The target is a bacterial Acb2/Tad1 hairpin domain-containing protein.

Target sequence: MQVLVPGHRYVAHNFEDKNGHGQTIQFIHKEPKGNPTQLETVSDGTTNEELLSILIDRMAFLQNAFPCRENAIVITKLEESLMWLNKRTADRLKRNVEGKQIA

Starting nanobody, numbered sequentially rather than by an antibody scheme: EVQLVESGGGLVQPGRSLTLSCAASGFIVRHSVMGWYRQAPGKQRELVAAIPGDAKIYADSVKGRFTISRDNAKNSIYLQMNSLRPEDTALYYCARIYDDRGQPFVDVWGQGTQVTVSS

Modelled complex:
């Protein structure tokens, strides 16, 4: 893979035509708008969750056509990766709720 | 297109129950963090419940009375509201929550469904 903008824009090389244009992957890119709590979109794009969803779906297709233990394990590990992202979000949401005074 | 559509709101008496539904399209609910927010008249929107993965998070004001759930086959989430009180009166929103920079925010809102609890 090639890094065009660190953390935000990449090129995934094609399998057969390695010298071709490849597949550009742009992640959502937000920057603070003078206020750290207000973000402005610099470039629209995808997310980690969306790409993991794509890989899970792709692996499920392959597992259905060519079942094997290794493909099943890969699907599990990708689903676990989403679970960790969701857990991170959950912990942050809990802090927001706990940080508010509850009557 | 990415869309959230709520239904099931209405007028109910205190102590009764109501179930809200949210159908999602354009993304996979199981791979997302989903939640319910509400906005009472003159107040800010507040998180009521969220379902990150298989975990469930509730605001203290609704714990034990409200239950969030997900149906992966229908690509939908639900809010079961029991023992309803007048202070639960609000416009209820389905939401997809995103967080990549340490602060969760809602990136997709539904239109909202009104719940009114009146004696």
């Amino acid at each position: 893979m090639q890094v065009l903008v660190p953390g935000h824009r990449y090129v995934a090389h094609n399998f057969e035509d390695k010298n071709g244009h490849g597949q550009t992957i742009q992640f959502i890119h937000k920057e603070p708008k003078g206020n750290p709590t207000q973000l402005e979109t610099v470039s629209d794009g995808t997310t980690n969750e969306e790409l993991l969803s794509i890989l899970i779906d792709r692996m499920a297709f392959l597992q259905n056509a060519f079942p094997c233990r290794e493909n099943a394990i890969v699907i599990t590990k990708l689903e676990e990766s989403l679970m960790w992202l969701n857990k991170r979000t959950a912990d942050r949401l809990k802090r927001n709720v706990e940080g508010k005074q509850i009557a | 297109e990415v869309q959230l559509v709520e239904s099931g709101g209405g007028l109910v008496q205190p102590g009764r129950s109501l179930t809200l539904s949210c159908a999602a399209s354009g993304f996979i609910v199981r791979h997302s963090v989903m939640g319910w927010y509400r906005q009472a008249p003159g107040k800010q929107r507040e998180l009521v419940a969220a379902i990150p993965g298989d975990a469930k998070i509730y605001a203290d004001s609704v714990k034990g009375r409200f239950t969030i759930s997900r149906d992966n086959a229908k690509n939908s989430i639900y809010l079961q509201m029991n023992s309803l009180r007048p202070e639960d009166t609000a416009l209820y929103y389905c939401a997809r929550i995103y967080d990549d920079r340490g602060q969760p925010f809602v990136d997709v809102w539904g239109q909202g469904t009104q719940v009114t609890v009146s004696s």

All structures and outcomes described here are computed predictions, untested by experiment.

The first mutant carries S32F in the binder's CDR1, where the serine only grazes target N86. The mutation is predicted to enhance affinity. The phenylalanine lies against target E49, E50 and S53, and binder R96 gains a salt bridge to target E50. The ring probably covers a stretch of helix that serine is too small to reach, and the new salt bridge may add to the benefit. This mutant becomes the reference, the best design so far, on which each new mutant is built and against which it is judged.

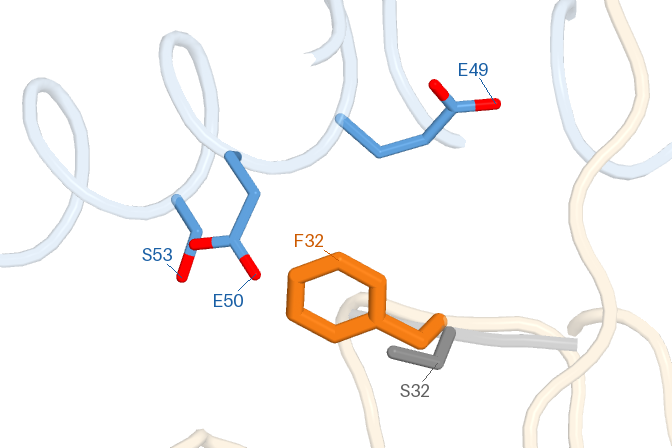
S32F beside target E49, E50 and S53, with the old side chain in gray, the new one in orange and target residues in blue. In every panel, a dashed line is a polar contact in that particular model; the text goes by what most predictions agree on, which may be fewer bonds.

H31L alters the neighboring CDR1 histidine, which hydrogen-bonds to target S53 and rests against S53, I56 and L82. The variant is predicted to bind about as tightly as the reference. Leucine still touches target S53 and L82 but gives up the hydrogen bond and the contact with I56. Its more hydrophobic surface may offset those losses. The binder keeps H31.

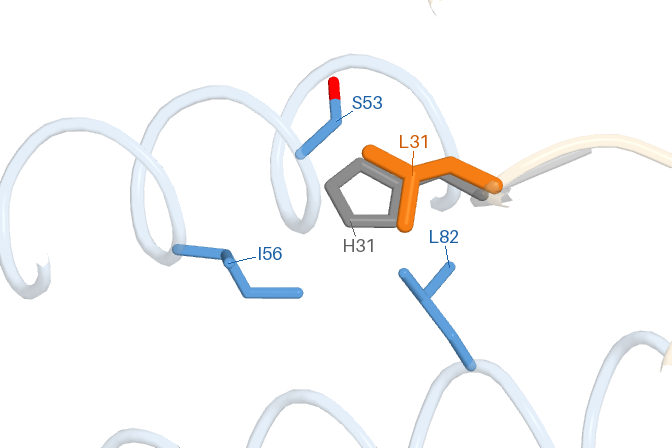
H31L with target S53, I56 and L82.

In CDR2, I57L replaces an isoleucine that lies along target A90, L93 and K94. Against the reference, it likely ties on predicted binding. Leucine retains only the contact with target A90, which suggests that the exact fit of this side chain matters little. I57 stays in the binder.

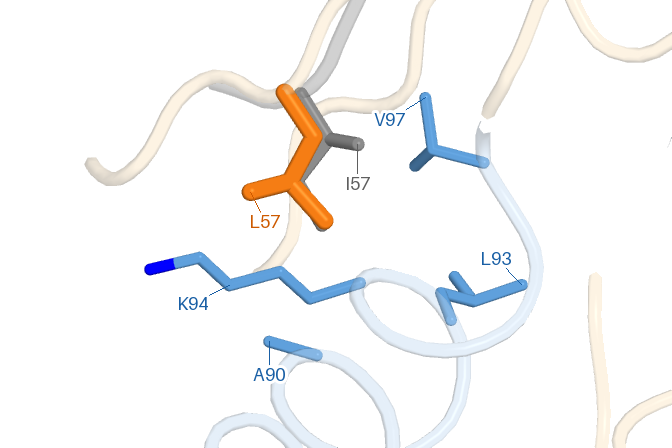
I57L near target A90, L93, K94 and V97.

G53E puts an acidic side chain on a CDR2 glycine that makes only glancing contact with target N86. With it in place, the modelled binder plausibly holds the target just as well as before. The glutamate merely brushes target M83. Elsewhere, binder H31 gains a backbone hydrogen bond to target N86, and binder D99 trades its backbone hydrogen bond to target R88 for a salt bridge. These shifts seem to amount to little, and the mutation is set aside.

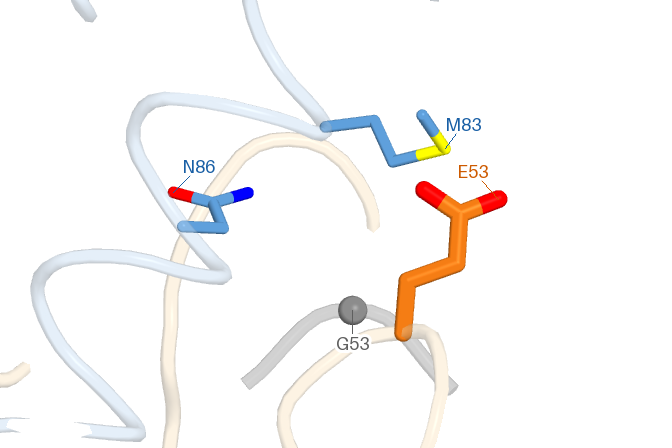
G53E alongside target M83 and N86.

G102D makes a similar exchange in CDR3, at a glycine that just reaches target R92. The mutant is computed to bind no differently from the reference. The aspartate lies against target R92 and forms salt bridges with R92 and R95, while binder Q103 meets target L39. The added contacts do not explain the tie, although exposed ion pairs often barely repay the cost of shedding water. The reference is unchanged.

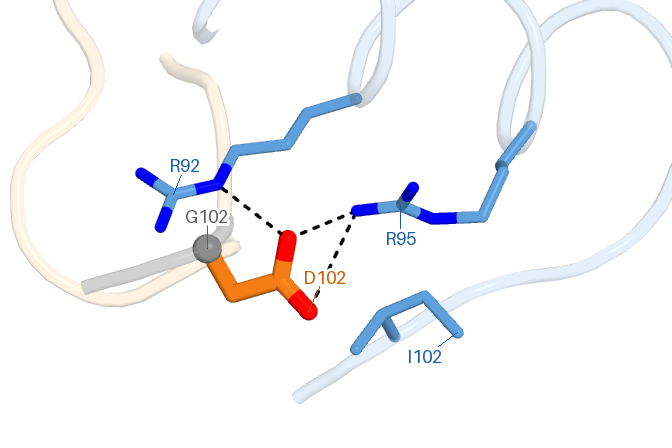
G102D with target R92, R95 and I102.

A59D changes a CDR2 alanine in marginal contact with target V97. The prediction classes it as affinity-neutral. The aspartate also only skims that valine, so the position probably lies far enough toward the rim for a charge to stay solvated. The binder retains A59.

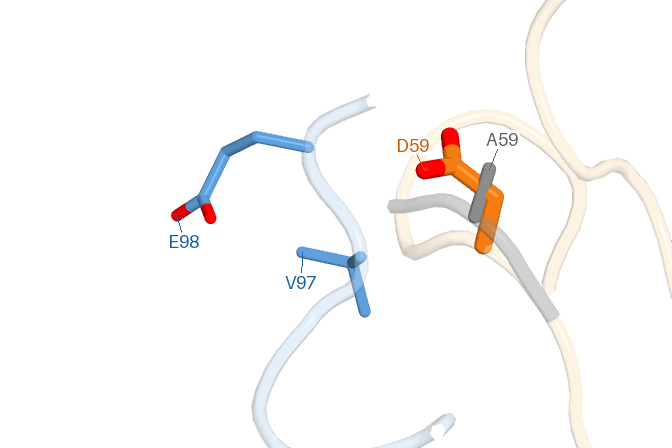
A59D near target V97 and E98.

D100I exchanges charge for a branched hydrocarbon in CDR3, where the aspartate has only faint contact with target I28, R88 and R92. This variant is predicted to bind far more tightly than the reference. The isoleucine settles against target I28 and K30. Around it, binder D99 gains packing and a salt bridge with target R88, and the binder's own I28 reaches target D57. Binder Y98 loses touch with target I28, as does binder P104 with target R92. A nonpolar group probably suits the target isoleucine and the aliphatic stem of the lysine much better than a carboxylate does. The mutant, carrying S32F and D100I, becomes the reference.

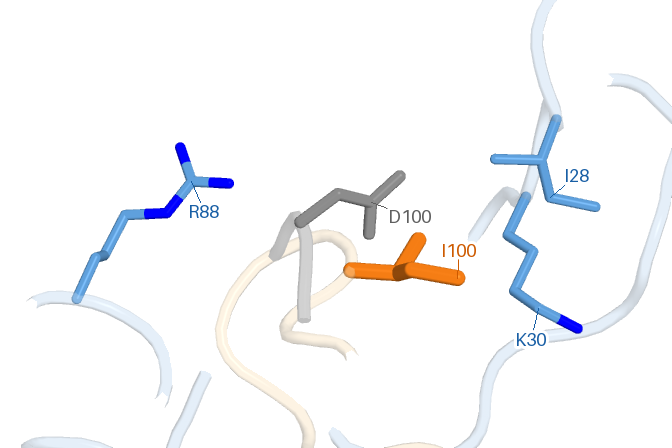
D100I among target I28, K30 and R88.

Farther along CDR3, P104I replaces a proline that now rests on target N96. Against the reference, it likely wins on predicted binding. The isoleucine lies against target R92 and L93. Binder Y98 gains a hydrogen bond to target T47, and binder Q103 bonds to the backbone of target T37, while binder D99 loses its packing with target R88 and its backbone hydrogen bond to T89. The gain may come from better nonpolar cover of the helix, from freeing the loop of proline's constraint, or from both. P104I joins the reference.

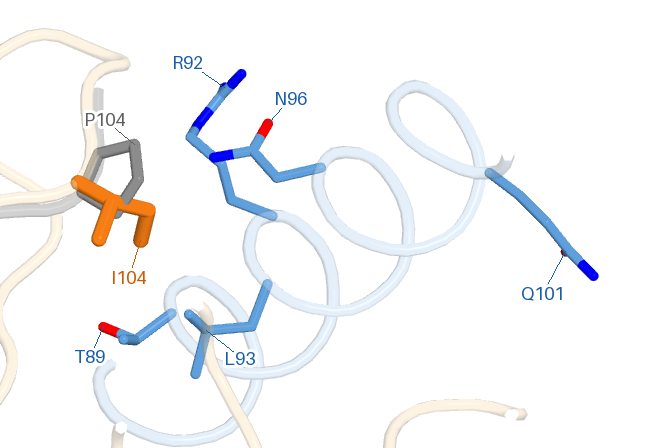
P104I with target T89, R92, L93, N96 and Q101.

A55E places a charge at a CDR2 alanine that has no lasting contact with the target. With this mutation, the binder is expected to bind much as the reference does. The glutamate forms a salt bridge with target K94, but pairing two flexible side chains at the surface may cost about as much as it returns. It is not carried forward.

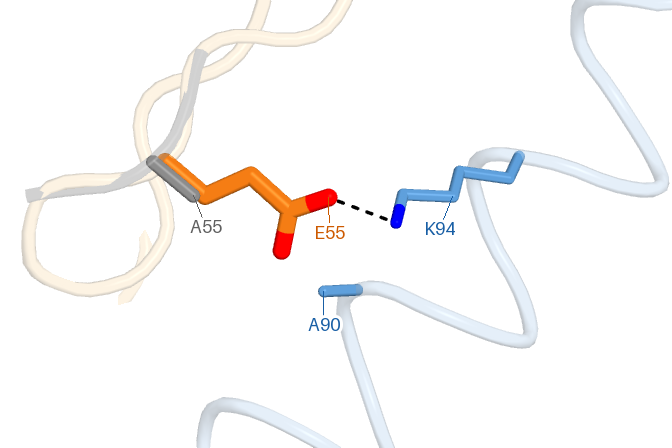
A55E beside target A90 and K94.

F32K substitutes lysine for the CDR1 ring that covers target E49, E50 and S53. The change makes the binder bind worse in the prediction. Lysine forms a salt bridge with target E50, but the ring's packing is gone, as is the bridge from binder R96 to that same glutamate. Binder V33 also parts from target N86, and binder Y98 loses its hydrogen bond to target T47. Since phenylalanine outperforms both serine and lysine, this acidic patch appears to reward a broad packing surface more than an additional positive charge. F32 remains in the reference.

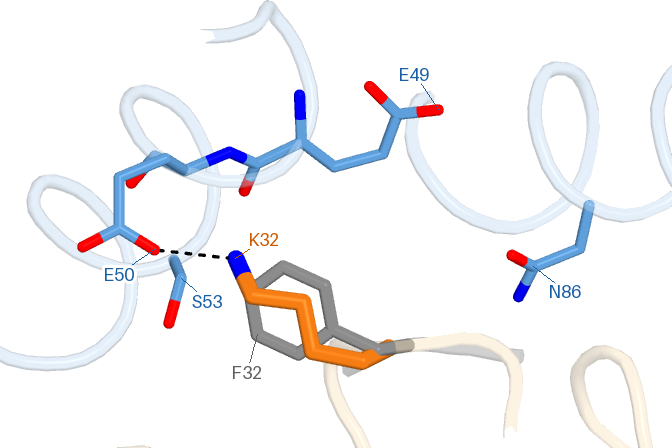
F32K with target E49, E50, S53 and N86.

I100L moves the branch point of the CDR3 side chain that sits against target I28 and K30. Its computed effect on affinity is neutral. Leucine touches the same target residues, although binder R101 loses contact with target L39. Taken with the much poorer showing of aspartate, this suggests that the site needs nonpolar bulk more than one exact shape. The binder keeps I100.

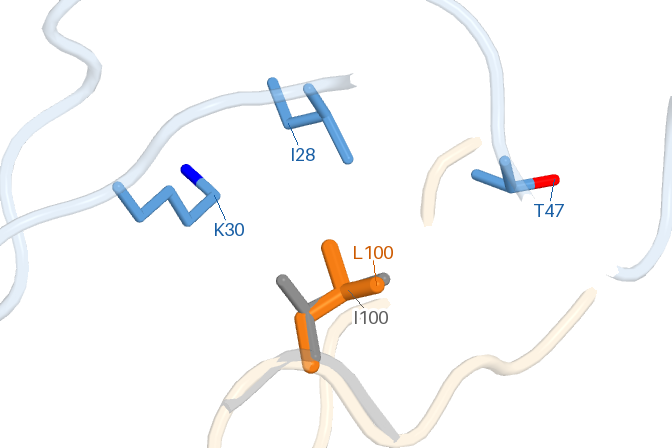
I100L near target I28, K30 and T47.

G102D is next made in the reference that includes I100 and I104, where the glycine has a backbone hydrogen bond to target R92. The variant is predicted to bind about as tightly as that reference. Aspartate preserves the bond and adds packing and a salt bridge with target R92, while binder R101 loses contact with target P32. In both backgrounds, then, pairing a charge with this arginine seems to bring no net benefit, and the glycine stays.

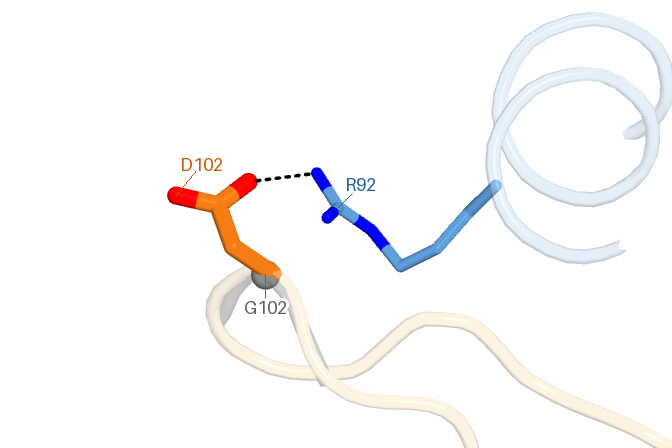
G102D next to target R92.

Y58L removes an aromatic ring from CDR2, where the tyrosine scarcely meets target V97. The likely result against the reference is a tie in modelled binding. Leucine makes no persistent target contact, and binder H31 gains a backbone hydrogen bond to target N86. Neither side chain appears to contribute much to the interface, and the mutation is dropped.

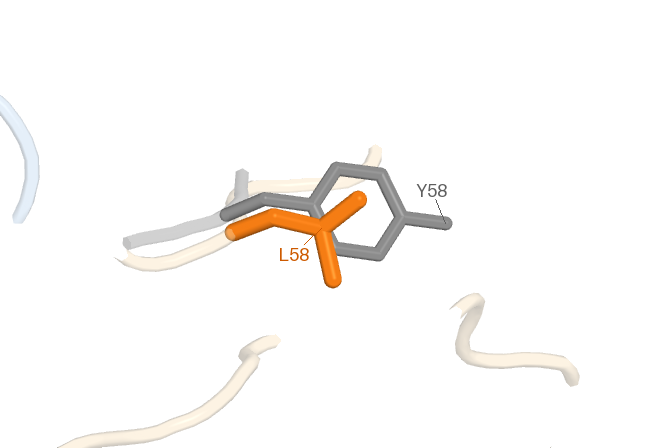
Y58L, with no target residue close enough to be drawn.

Y98R replaces a CDR3 tyrosine that hydrogen-bonds to target T47 and lies against T47 and E49. With arginine in place, the modelled binder plausibly binds the target worse. The arginine keeps those contacts and adds a salt bridge to target E49, while binder D99 loses its backbone hydrogen bond to target R88. The contacts alone do not clearly account for the decline. One possibility is that a rigid ring supports the loop better than a flexible, strongly hydrated side chain. The reference retains Y98.

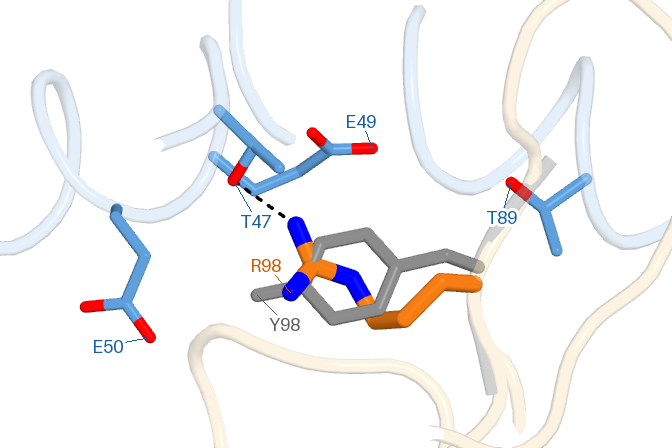
Y98R with target T47, E49, E50 and T89.

P52A trims a CDR2 proline that rests against target A90. The mutation is predicted to make the binder bind better. Alanine contacts target N86 instead. Backbone hydrogen bonds form between binder H31 and target N86 and between binder D99 and target T89, while binder I57 loses contact with target L93. The smaller, less constrained residue may let the neighboring loops seat more favorably on the helix. P52A is added to the reference.

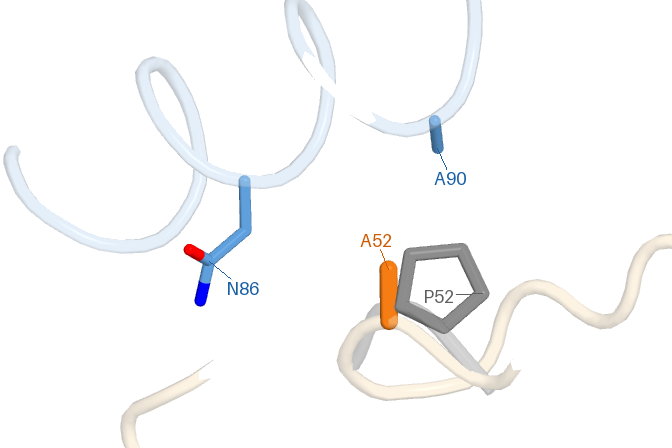
P52A beside target N86 and A90.

R101E reverses the charge of a CDR3 arginine that hydrogen-bonds to the backbone of target K30, forms a salt bridge with target E31 and lies across target P32 and L39. The mutation is predicted to be affinity-neutral. Glutamate keeps only the contact with target L39. The contacts do not explain why such a loss is tolerated, a reminder that a well-connected residue need not be an essential one. R101 stays in the binder.

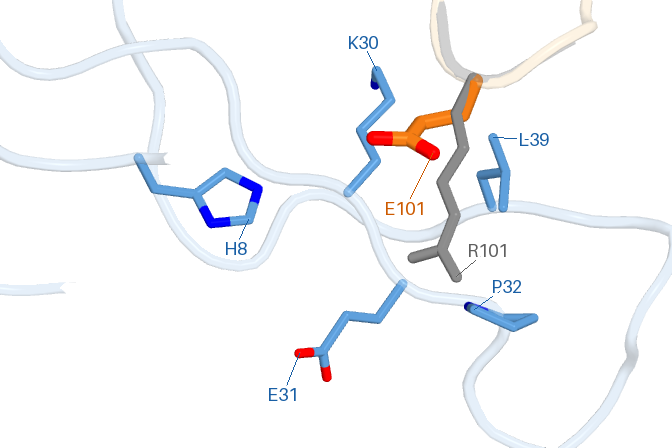
R101E among target H8, K30, E31, P32 and L39.

The best design overall combines S32F, P52A, D100I and P104I. It is predicted to bind far better than the starting nanobody, and its interface is modelled with confidence.

Final sequence: EVQLVESGGGLVQPGRSLTLSCAASGFIVRHFVMGWYRQAPGKQRELVAAIAGDAKIYADSVKGRFTISRDNAKNSIYLQMNSLRPEDTALYYCARIYDIRGQIFVDVWGQGTQVTVSS

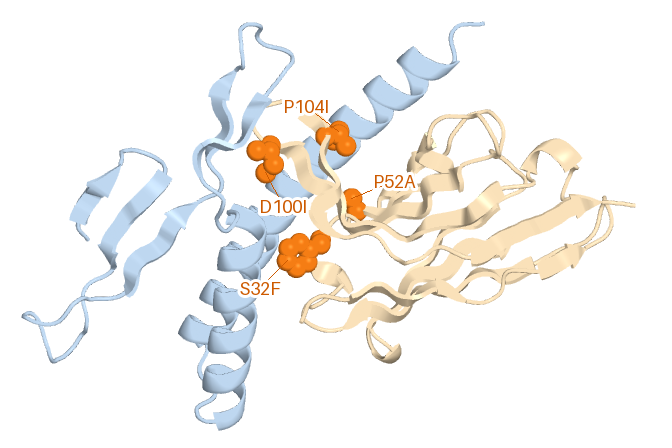
The whole final complex, with the target in pale blue, the binder in pale orange and the side chains that differ from the start as orange spheres.

For this target, the predictions favor nonpolar packing at a few binder positions. The largest gain comes at position 100, where isoleucine or leucine lies against target I28 and K30. Position 32 does best with an aromatic ring over target E49, E50 and S53, and position 98 with tyrosine against target T47 and E49. Position 104 favors isoleucine on target R92 and L93, and position 52 a small alanine beside target N86. Around these, the modelled interface includes salt bridges from binder R30 to target E79, from binder R96 to target E50, and from binder D99 to target R88 and R92, although no mutant tests those residues directly.

The predictions argue against aspartate at binder position 100, serine at 32, proline at 52 or 104, and trading the rings at 32 and 98 for positive charges, even though both face target glutamates. New salt bridges from binder positions 55 and 102 bring no predicted gain, and the substitutions tried at 31, 53, 57, 58, 59 and 101 make little difference. On this surface, a well-fitted nonpolar side chain is expected to do more for binding than an extra complementary charge.